# Nanobody substitutions against a PemK/MazF family toxin

The target is a type II toxin-antitoxin system PemK/MazF family toxin from the Terrabacteria group.

Target sequence: MRGDIHRLRAPQGRRGHEQAGERFAVILQSDDLMLSTVLVAPTSRSALPRSFRPTISIGGERTQVLVEQTSAVAPERLGSLVGHVSREELDGIDGALRLALQLD

Starting nanobody, numbered sequentially rather than by an antibody scheme: QVQLVESGGGVVQTGDSLMLSCTVSGHISNSYIIGWFRQTPRKQREFVAAIWSSLRVAIYGNSVKGRFTVSRDNAKNMVYLRMNSLKPEDTAVYFCAVLEDLDGDKKNPNSYGYWGQGTQVTVSS

The predicted pose of the binder on its target:
């Protein structure tokens, strides 16, 4: 459901060019859409802070949501559900998306 | 425990459609996948399709993509497999199964912890 946090695996047949390790993604796709892929924003603990990168907490650790890297991913890349963003965190993500996409 | 019961199997002709049902009951985690697999004698179980419990997304095996559709009715705890344009090669026992560890390989039968008893589908030429 929108706002859920899943582990995110590397694409099939690739090792990934960024550091291997635990990656997470926040589900951004509307719960009303039925698609063959899933719209997500990845997270990163090491990314530089930006006004369009809201902070959320995963397992007690602060991380940034990279809304500018929102993409469609194959469903097979979604691993375990590890959490759900708070209402305040989701509002921050929505605001960051509006900023990044110039929707206001 | 989780219990799965398939129904809707039978004998049909090449080109026909058939819908299988899977009733899911018992204690299940908040986020899981229902998978459909099929097996012919002397062969390993083949992945057919899977659908997420909490996401509106499904995946398909290459041999059935475009012909089969998986869907769910959460109010009835039911999962359906609509099989169109059936071929003799689709003849098999069809099973539904539950995957609760979403870190597992969704297309590997060994990732699924609970299985139904299966329903026979036979497609005559």
């Amino acid at each position: 459901m929108r706002g859920d946090i899943h582990r995110l695996r590397a694409p099939q047949g690739r090792r990934g060019h960024e550091q291997a390790g635990e990656r997470f993604a926040v589900i951004l796709q509307s719960d009303d859409l039925m698609l063959s892929t899933v719209l997500v924003a990845p997270t990163s603990r090491s990314a530089l802070p930006r006004s369009f990168r809201p902070t959320i907490s995963i397992g007690g650790e602060r991380t940034q949501v990279l809304v500018e890297q929102t993409s469609a991913v194959a469903p097979e890349r979604l691993g375990s559900l590890v959490g759900h963003v708070s209402r305040e965190e989701l509002d921050g993500i929505d605001g960051a998306l509006r900023l990044a996409l110039q929707l206001d | 425990q989780v219990q799965l019961v398939e129904s809707g199997g039978g004998v049909v002709q090449t080109g026909d459609s058939l819908m299988l049902s899977c009733t899911v009951s018992g204690h299940i985690s908040n986020s899981y996948i229902i998978g459909w697999f099929r097996q012919t004698p002397r062969k390993q179980r083949e992945f057919v399709a899977a659908i997420w419990s909490s996401l509106r997304v499904a995946i398909y095996g290459n041999s059935v993509k475009g012909r089969f559709t998986v869907s769910r009715d959460n109010a009835k705890n039911m999962v359906y497999l609509r099989m169109n344009s059936l071929k003799p090669e689709d003849t098999a026992v069809y099973f539904c199964a539950v995957l609760e560890d979403l870190d597992g390989d969704k297309k590997n039968p060994n990732s699924y912890g609970y299985w139904g008893q299966g329903t026979q589908v036979t497609v005559s030429s």

All structures and binding changes reflect a model's prediction of each variant's interface, not measurements.

## I59Y+K107R

This mutant is predicted to be deleterious relative to the starting design, which remains the reference, the best design so far. In the reference, CDR2 residue Ile59 packs on the target's helical Pro75 and Glu76, and CDR3 residue Lys107 forms a salt bridge with Glu76. The mutant cannot be placed reliably. Arginine preserves the charge, so larger side chains around one small patch may be the problem.

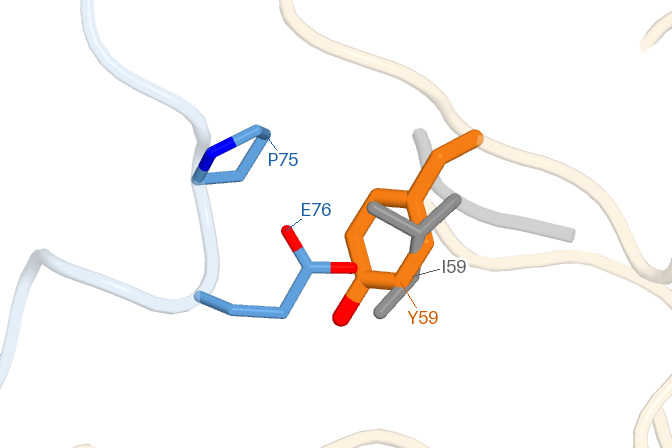
I59Y beside target Pro75 and Glu76, with the old side chain gray, the new one orange and target residues blue. In every panel, a dashed line is a polar contact in that particular model; the discussion ignores those that don't recur across predictions.

## L55F+D101A

The prediction for L55F+D101A is strongly deleterious, and the reference stands. The binder's Leu55, in CDR2, rests on target strand residue Ile27, while Asp101, in CDR3, only grazes target Ser80. No dependable binding mode emerges. A rigid ring may fit poorly at position 55, although the lost charge could also matter.

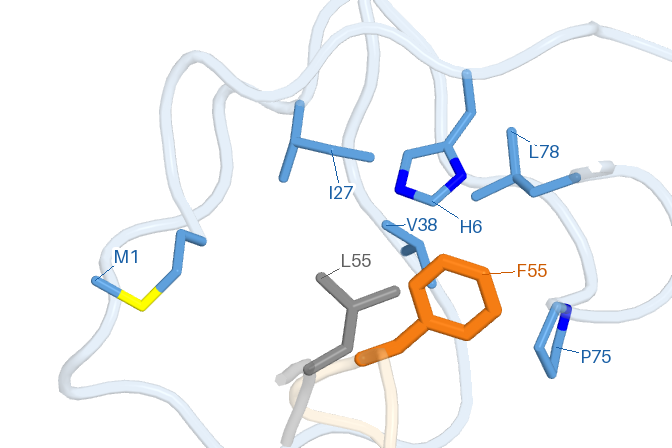
L55F near target Ile27, Val38 and Leu78.

## R56Y+D103N

Together, R56Y and D103N are predicted to be strongly deleterious and are dropped. In CDR2, Arg56 hydrogen-bonds to the backbones of target Asp31 and Leu35 and packs on Leu33 and Met34. In CDR3, Asp103 forms a salt bridge with target Arg7, hydrogen-bonds to Ser80 and lies against Gly79. The mutant's placement is uncertain, and asparagine, though similar in shape to aspartate, cannot form the salt bridge.

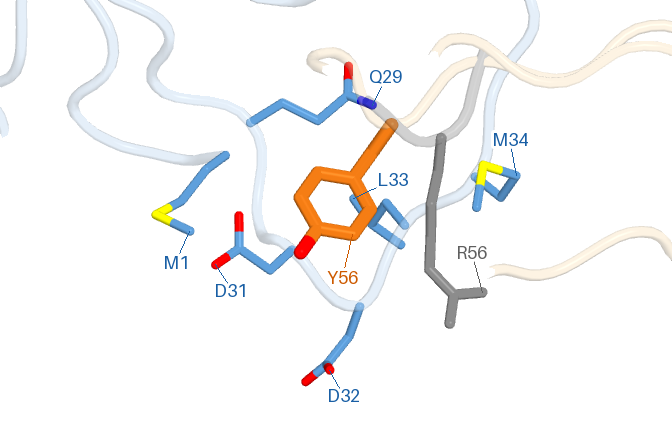
R56Y beside target Asp31, Leu33 and Met34.

## I51V+D103A

I51V+D103A is predicted to be deleterious, leaving the reference unchanged. The binder shifts, and Val51 in CDR2 packs on target Met34, which Ile51 only brushed. Ala103 holds no stable contact, giving up the bonds to target Arg7 and Ser80. CDR2 gains contacts with target Gln29 and Leu78 but loses others with Met1, Leu33 and Val38. The missing polar anchor probably outweighs the gains.

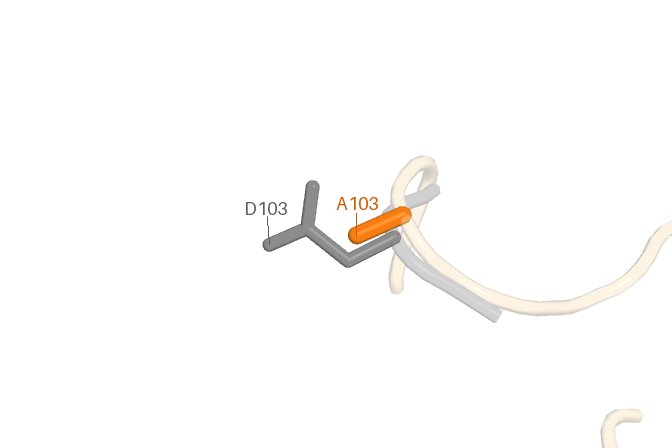
Close-up of D103A in the binder.

## I59F+K106N

A strongly deleterious effect is predicted for this pair, which is not kept. Phenylalanine replaces Ile59 against target Pro75 and Glu76, and asparagine replaces CDR3 residue Lys106, which hydrogen-bonds to the backbones of target Glu76 and Leu78. The resulting complex is poorly defined. Asparagine may be too short to reach those carbonyls, and the ring may crowd the helix.

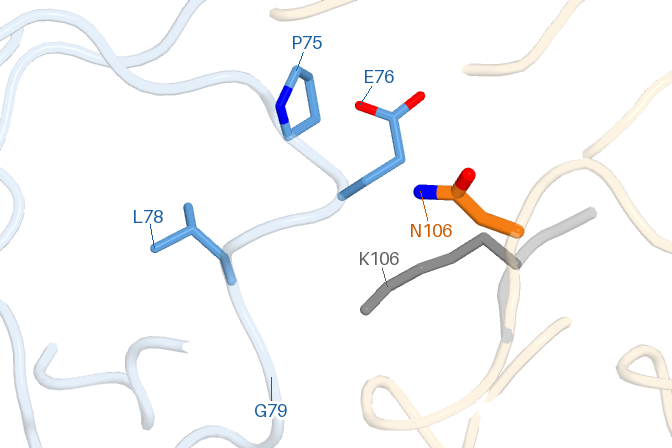
K106N near target Glu76 and Leu78.

## L55S+L102T

These substitutions are predicted to be strongly deleterious, so the reference holds. The binder's Leu55 covers target Ile27, and Leu102 in CDR3 packs on target Gly79. With smaller, polar side chains at both sites, the model finds no convincing fit, plausibly because less nonpolar surface can be buried.

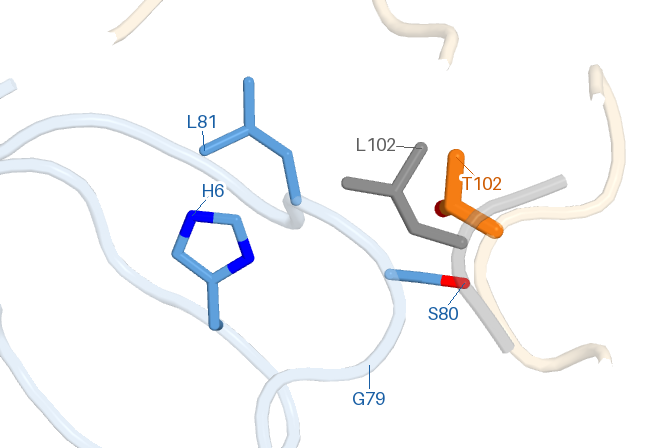
L102T near target Gly79, Ser80 and Leu81.

## V57S+I59H

The model predicts V57S+I59H to be strongly deleterious, and it is set aside. In CDR2, Val57 nestles among target Ser36, Val38 and Pro75, with Ile59 covering Pro75 and Glu76. The mutant has no reliable orientation. Both replacements are more polar, which suggests that this patch prefers aliphatic side chains.

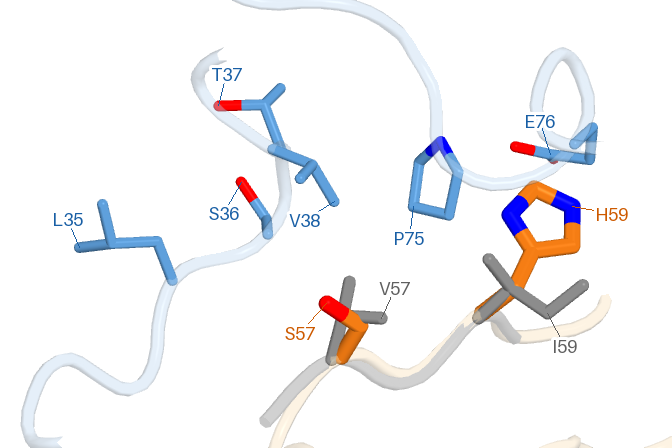
V57S and I59H near target Ser36, Val38, Pro75 and Glu76.

## L55R+L102F

This combination is predicted to be strongly deleterious and is discarded. It puts a charge where the binder's Leu55 meets target Ile27, and a ring where Leu102 meets target Gly79. No trustworthy complex results. Burying arginine is generally costly, but its effect cannot be separated from that of the phenylalanine.

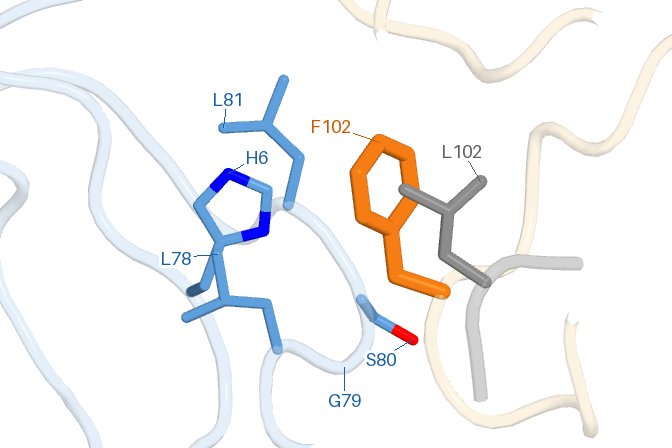
L102F near target Gly79, Ser80 and Leu81.

## L55V+D103N

For L55V+D103N, the predicted effect is strongly deleterious, and the starting design remains the reference. Valine shortens the binder side chain facing target Ile27, while asparagine removes the charge paired with target Arg7. The binding mode is unresolved. Both D103N mutants behave this way, which points to the carboxylate without isolating it.

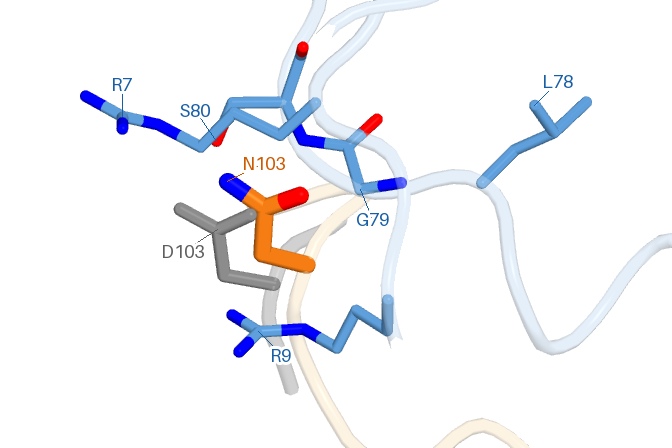
D103N near target Arg7 and Ser80.

## L55P+G104E

L55P+G104E is predicted to be beneficial and becomes the reference. The binder's Pro55 packs on target Val38 and Leu78, whereas leucine rested on Ile27. In CDR3, Glu104 lightly contacts target Arg9, where glycine had no stable partner. Binder Ser54 changes how it hydrogen-bonds to the backbone of target Met1, and Arg56 lets go of target Asp31 and Leu33. Proline may stiffen CDR2 in a favorable shape, and glutamate may complement the nearby arginine.

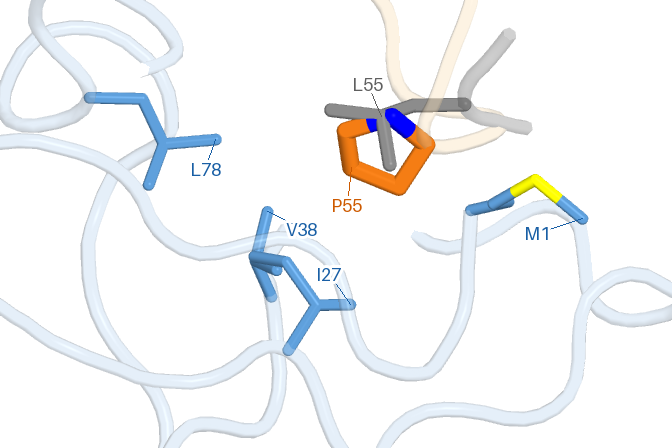
L55P among target Ile27, Val38 and Leu78.

## W52V+E104S

Against the new reference, this mutant is predicted to be deleterious and is not retained. Trp52 in CDR2 packs on target Pro75, but Val52 merely skims Leu78. Ser104 stays at the edge of target Arg9, now without a charge. Binder Val57 gains target Thr37, while Ile59 loses Glu76. Valine is probably too small to cover the proline.

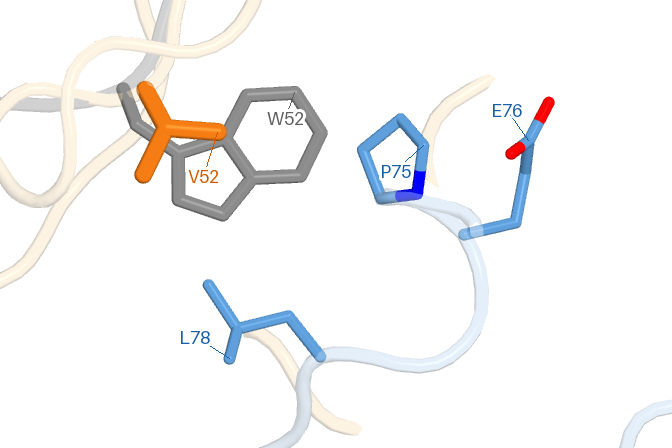
W52V near target Pro75, Glu76 and Leu78.

## R56L+A58Y

These two CDR2 substitutions are predicted to be beneficial, and both enter the reference. Leu56 keeps arginine's packing on target Met34 and adds a backbone-to-backbone hydrogen bond with Leu35. Where Ala58 made only glancing contacts, Tyr58 packs on target Met34, Leu35 and Ser36 and also pairs with the Leu35 backbone. The larger nonpolar surface likely seats CDR2 more closely along this loop.

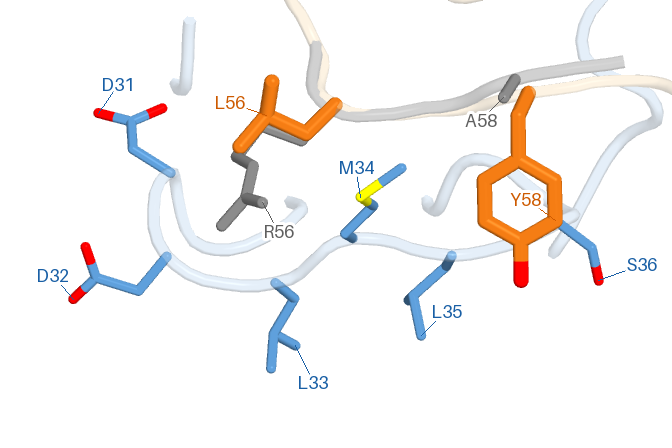
R56L and A58Y along target Met34, Leu35 and Ser36.

## S31I+W52F

The prediction for S31I+W52F is beneficial, making it the reference. In CDR1, Ile31 packs on target Leu81 as serine did, but with a more hydrophobic side chain. Phe52 keeps tryptophan's contact with target Pro75 and adds Leu78, and binder Lys107 now also packs on target Glu76. Better nonpolar packing at either substituted site could account for the gain.

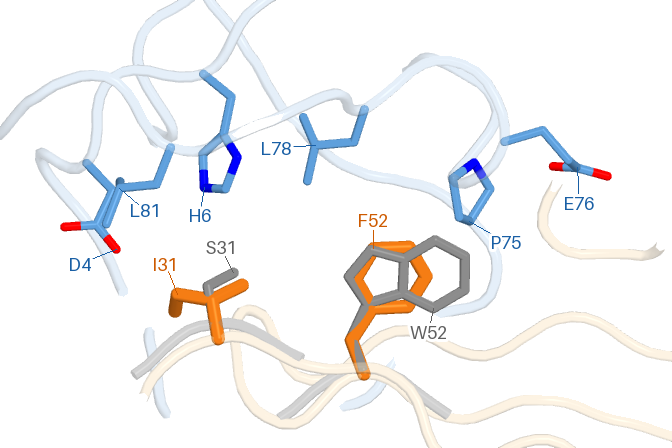
W52F and S31I near target Pro75, Leu78 and Leu81.

## L56A+D103R

This pair is predicted to be strongly deleterious and is not carried forward. Alanine removes most of the binder side chain resting on target Met34. Arginine replaces Asp103, the partner of target Arg7 and Ser80. The model cannot settle on a complex, consistent with repulsion from Arg7 and reduced packing.

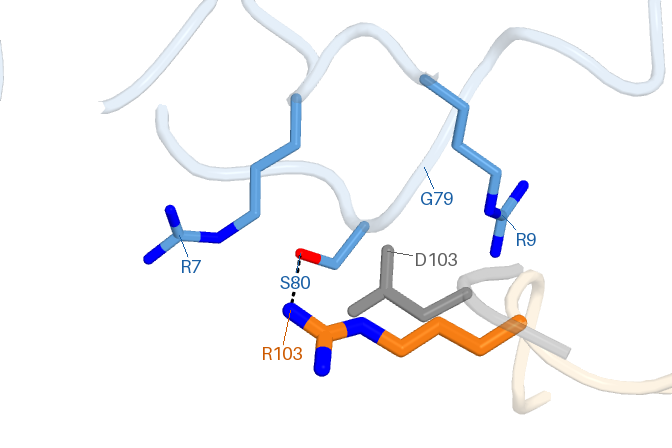
D103R near target Arg7, Arg9 and Ser80.

## L56D+K106F

L56D+K106F is predicted to be strongly deleterious, so the reference is kept. Aspartate brings a charge to the binder's nonpolar contact with target Met34. Phenylalanine removes the like-charge proximity of Lys106 to target Arg9, but its side chain cannot hydrogen-bond to the Glu76 and Leu78 backbones. With the placement uncertain, either substitution could be responsible.

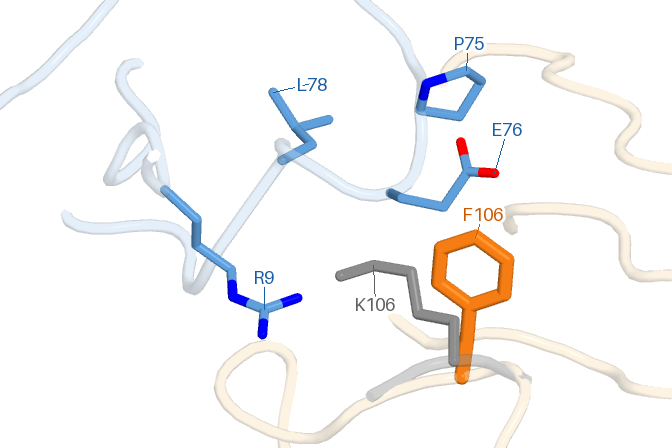
K106F near target Arg9, Glu76 and Leu78.

## I51T+E104A

A deleterious effect is predicted here, and neither substitution is adopted. In the reference, the binder's Ile51 packs on target Met34 and Glu104 makes a backbone hydrogen bond to target Arg9. Neither Thr51 nor Ala104 keeps a stable contact, and binder Lys107 stops packing on target Glu76. Since alanine has the same backbone, its effect may arise indirectly through loop position.

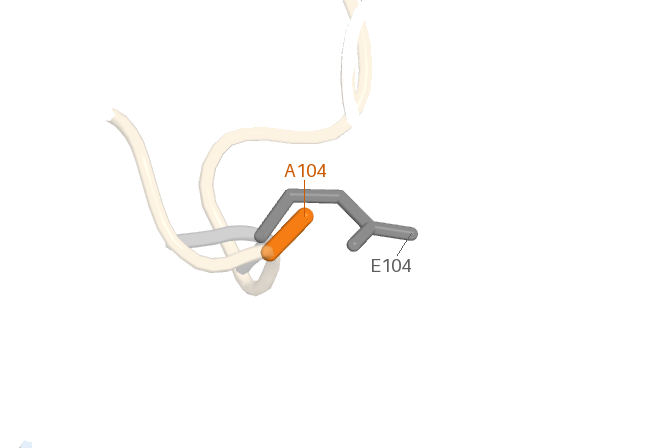
Close-up of E104A in the binder.

## P55M+Y58V

This mutant is predicted to be deleterious, and the reference is unchanged. The binder's Met55 keeps proline's contact with target Leu78 and adds Ile27. Val58 retains the Ser36 contact and the backbone bond to target Leu35, but loses tyrosine's packing on Met34 and Leu35. Binder Leu56 gains target Asp32 and Leu33, while Val57 loses Leu35. The added contacts apparently do not make up for the lost packing or proline's rigidity.

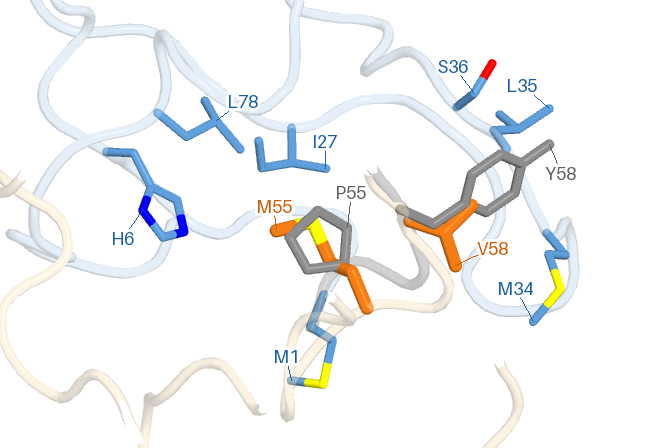
Y58V and P55M near target Ile27, Met34, Leu35 and Leu78.

## P55F+I59K

P55F+I59K is predicted to be strongly deleterious and is dropped. A bulky ring replaces the binder's Pro55 against target Leu78, and lysine replaces Ile59 against target Pro75 and Glu76. No credible arrangement is found. Lysine could in principle pair with Glu76, but any such gain may be outweighed by poorer shape complementarity.

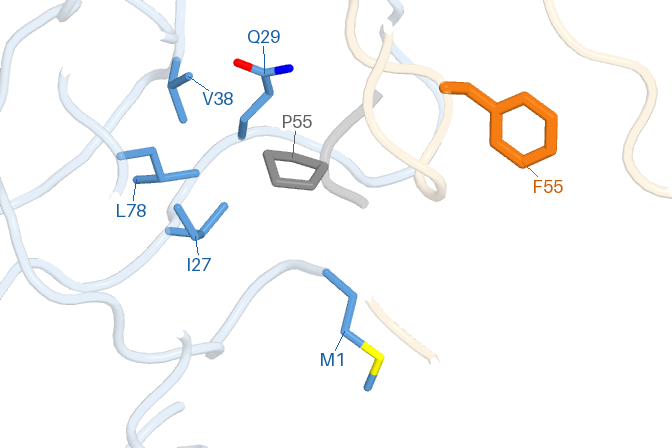
P55F near target Ile27, Val38 and Leu78.

## The resulting design

The best design carries S31I+W52F+L55P+R56L+A58Y+G104E. It has a confidently modelled interface and is predicted to bind far better than the starting nanobody.

Final sequence: QVQLVESGGGVVQTGDSLMLSCTVSGHISNIYIIGWFRQTPRKQREFVAAIFSSPLVYIYGNSVKGRFTVSRDNAKNMVYLRMNSLKPEDTAVYFCAVLEDLDEDKKNPNSYGYWGQGTQVTVSS

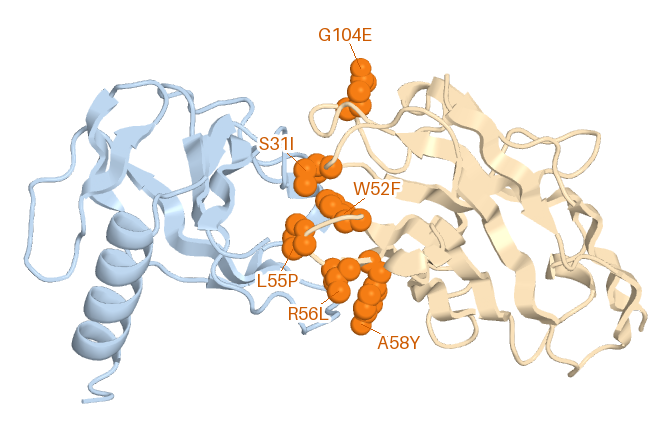
The final complex, with the target pale blue, the binder pale orange and side chains that differ from the start as orange spheres.

## What the target favors

Substitutions were tested in pairs, so individual preferences are inferences. The predictions favor a largely nonpolar CDR2. The binder's Ile51, Leu56 and Tyr58 cover target Met34, with the latter two bonding to the Leu35 backbone. Phe52, compact Pro55 and aliphatic Val57 and Ile59 cover the target surface around Val38, Pro75 and Leu78. Binder Ile31 and Leu102 add hydrophobic packing on target Leu81 and Gly79.

In CDR3, the predictions favor charged side chains: Asp103 for target Arg7 and Ser80, Glu104 near Arg9, Lys106 for the Glu76 and Leu78 backbones, and Lys107 for the Glu76 carboxylate.

They argue against removing or reversing the charge at binder position 103, replacing Lys106, shrinking the side chains at 52, 56 or 58 to valine or alanine, introducing polar residues at 51 or 57, and placing aromatic or basic residues at 55 or 59.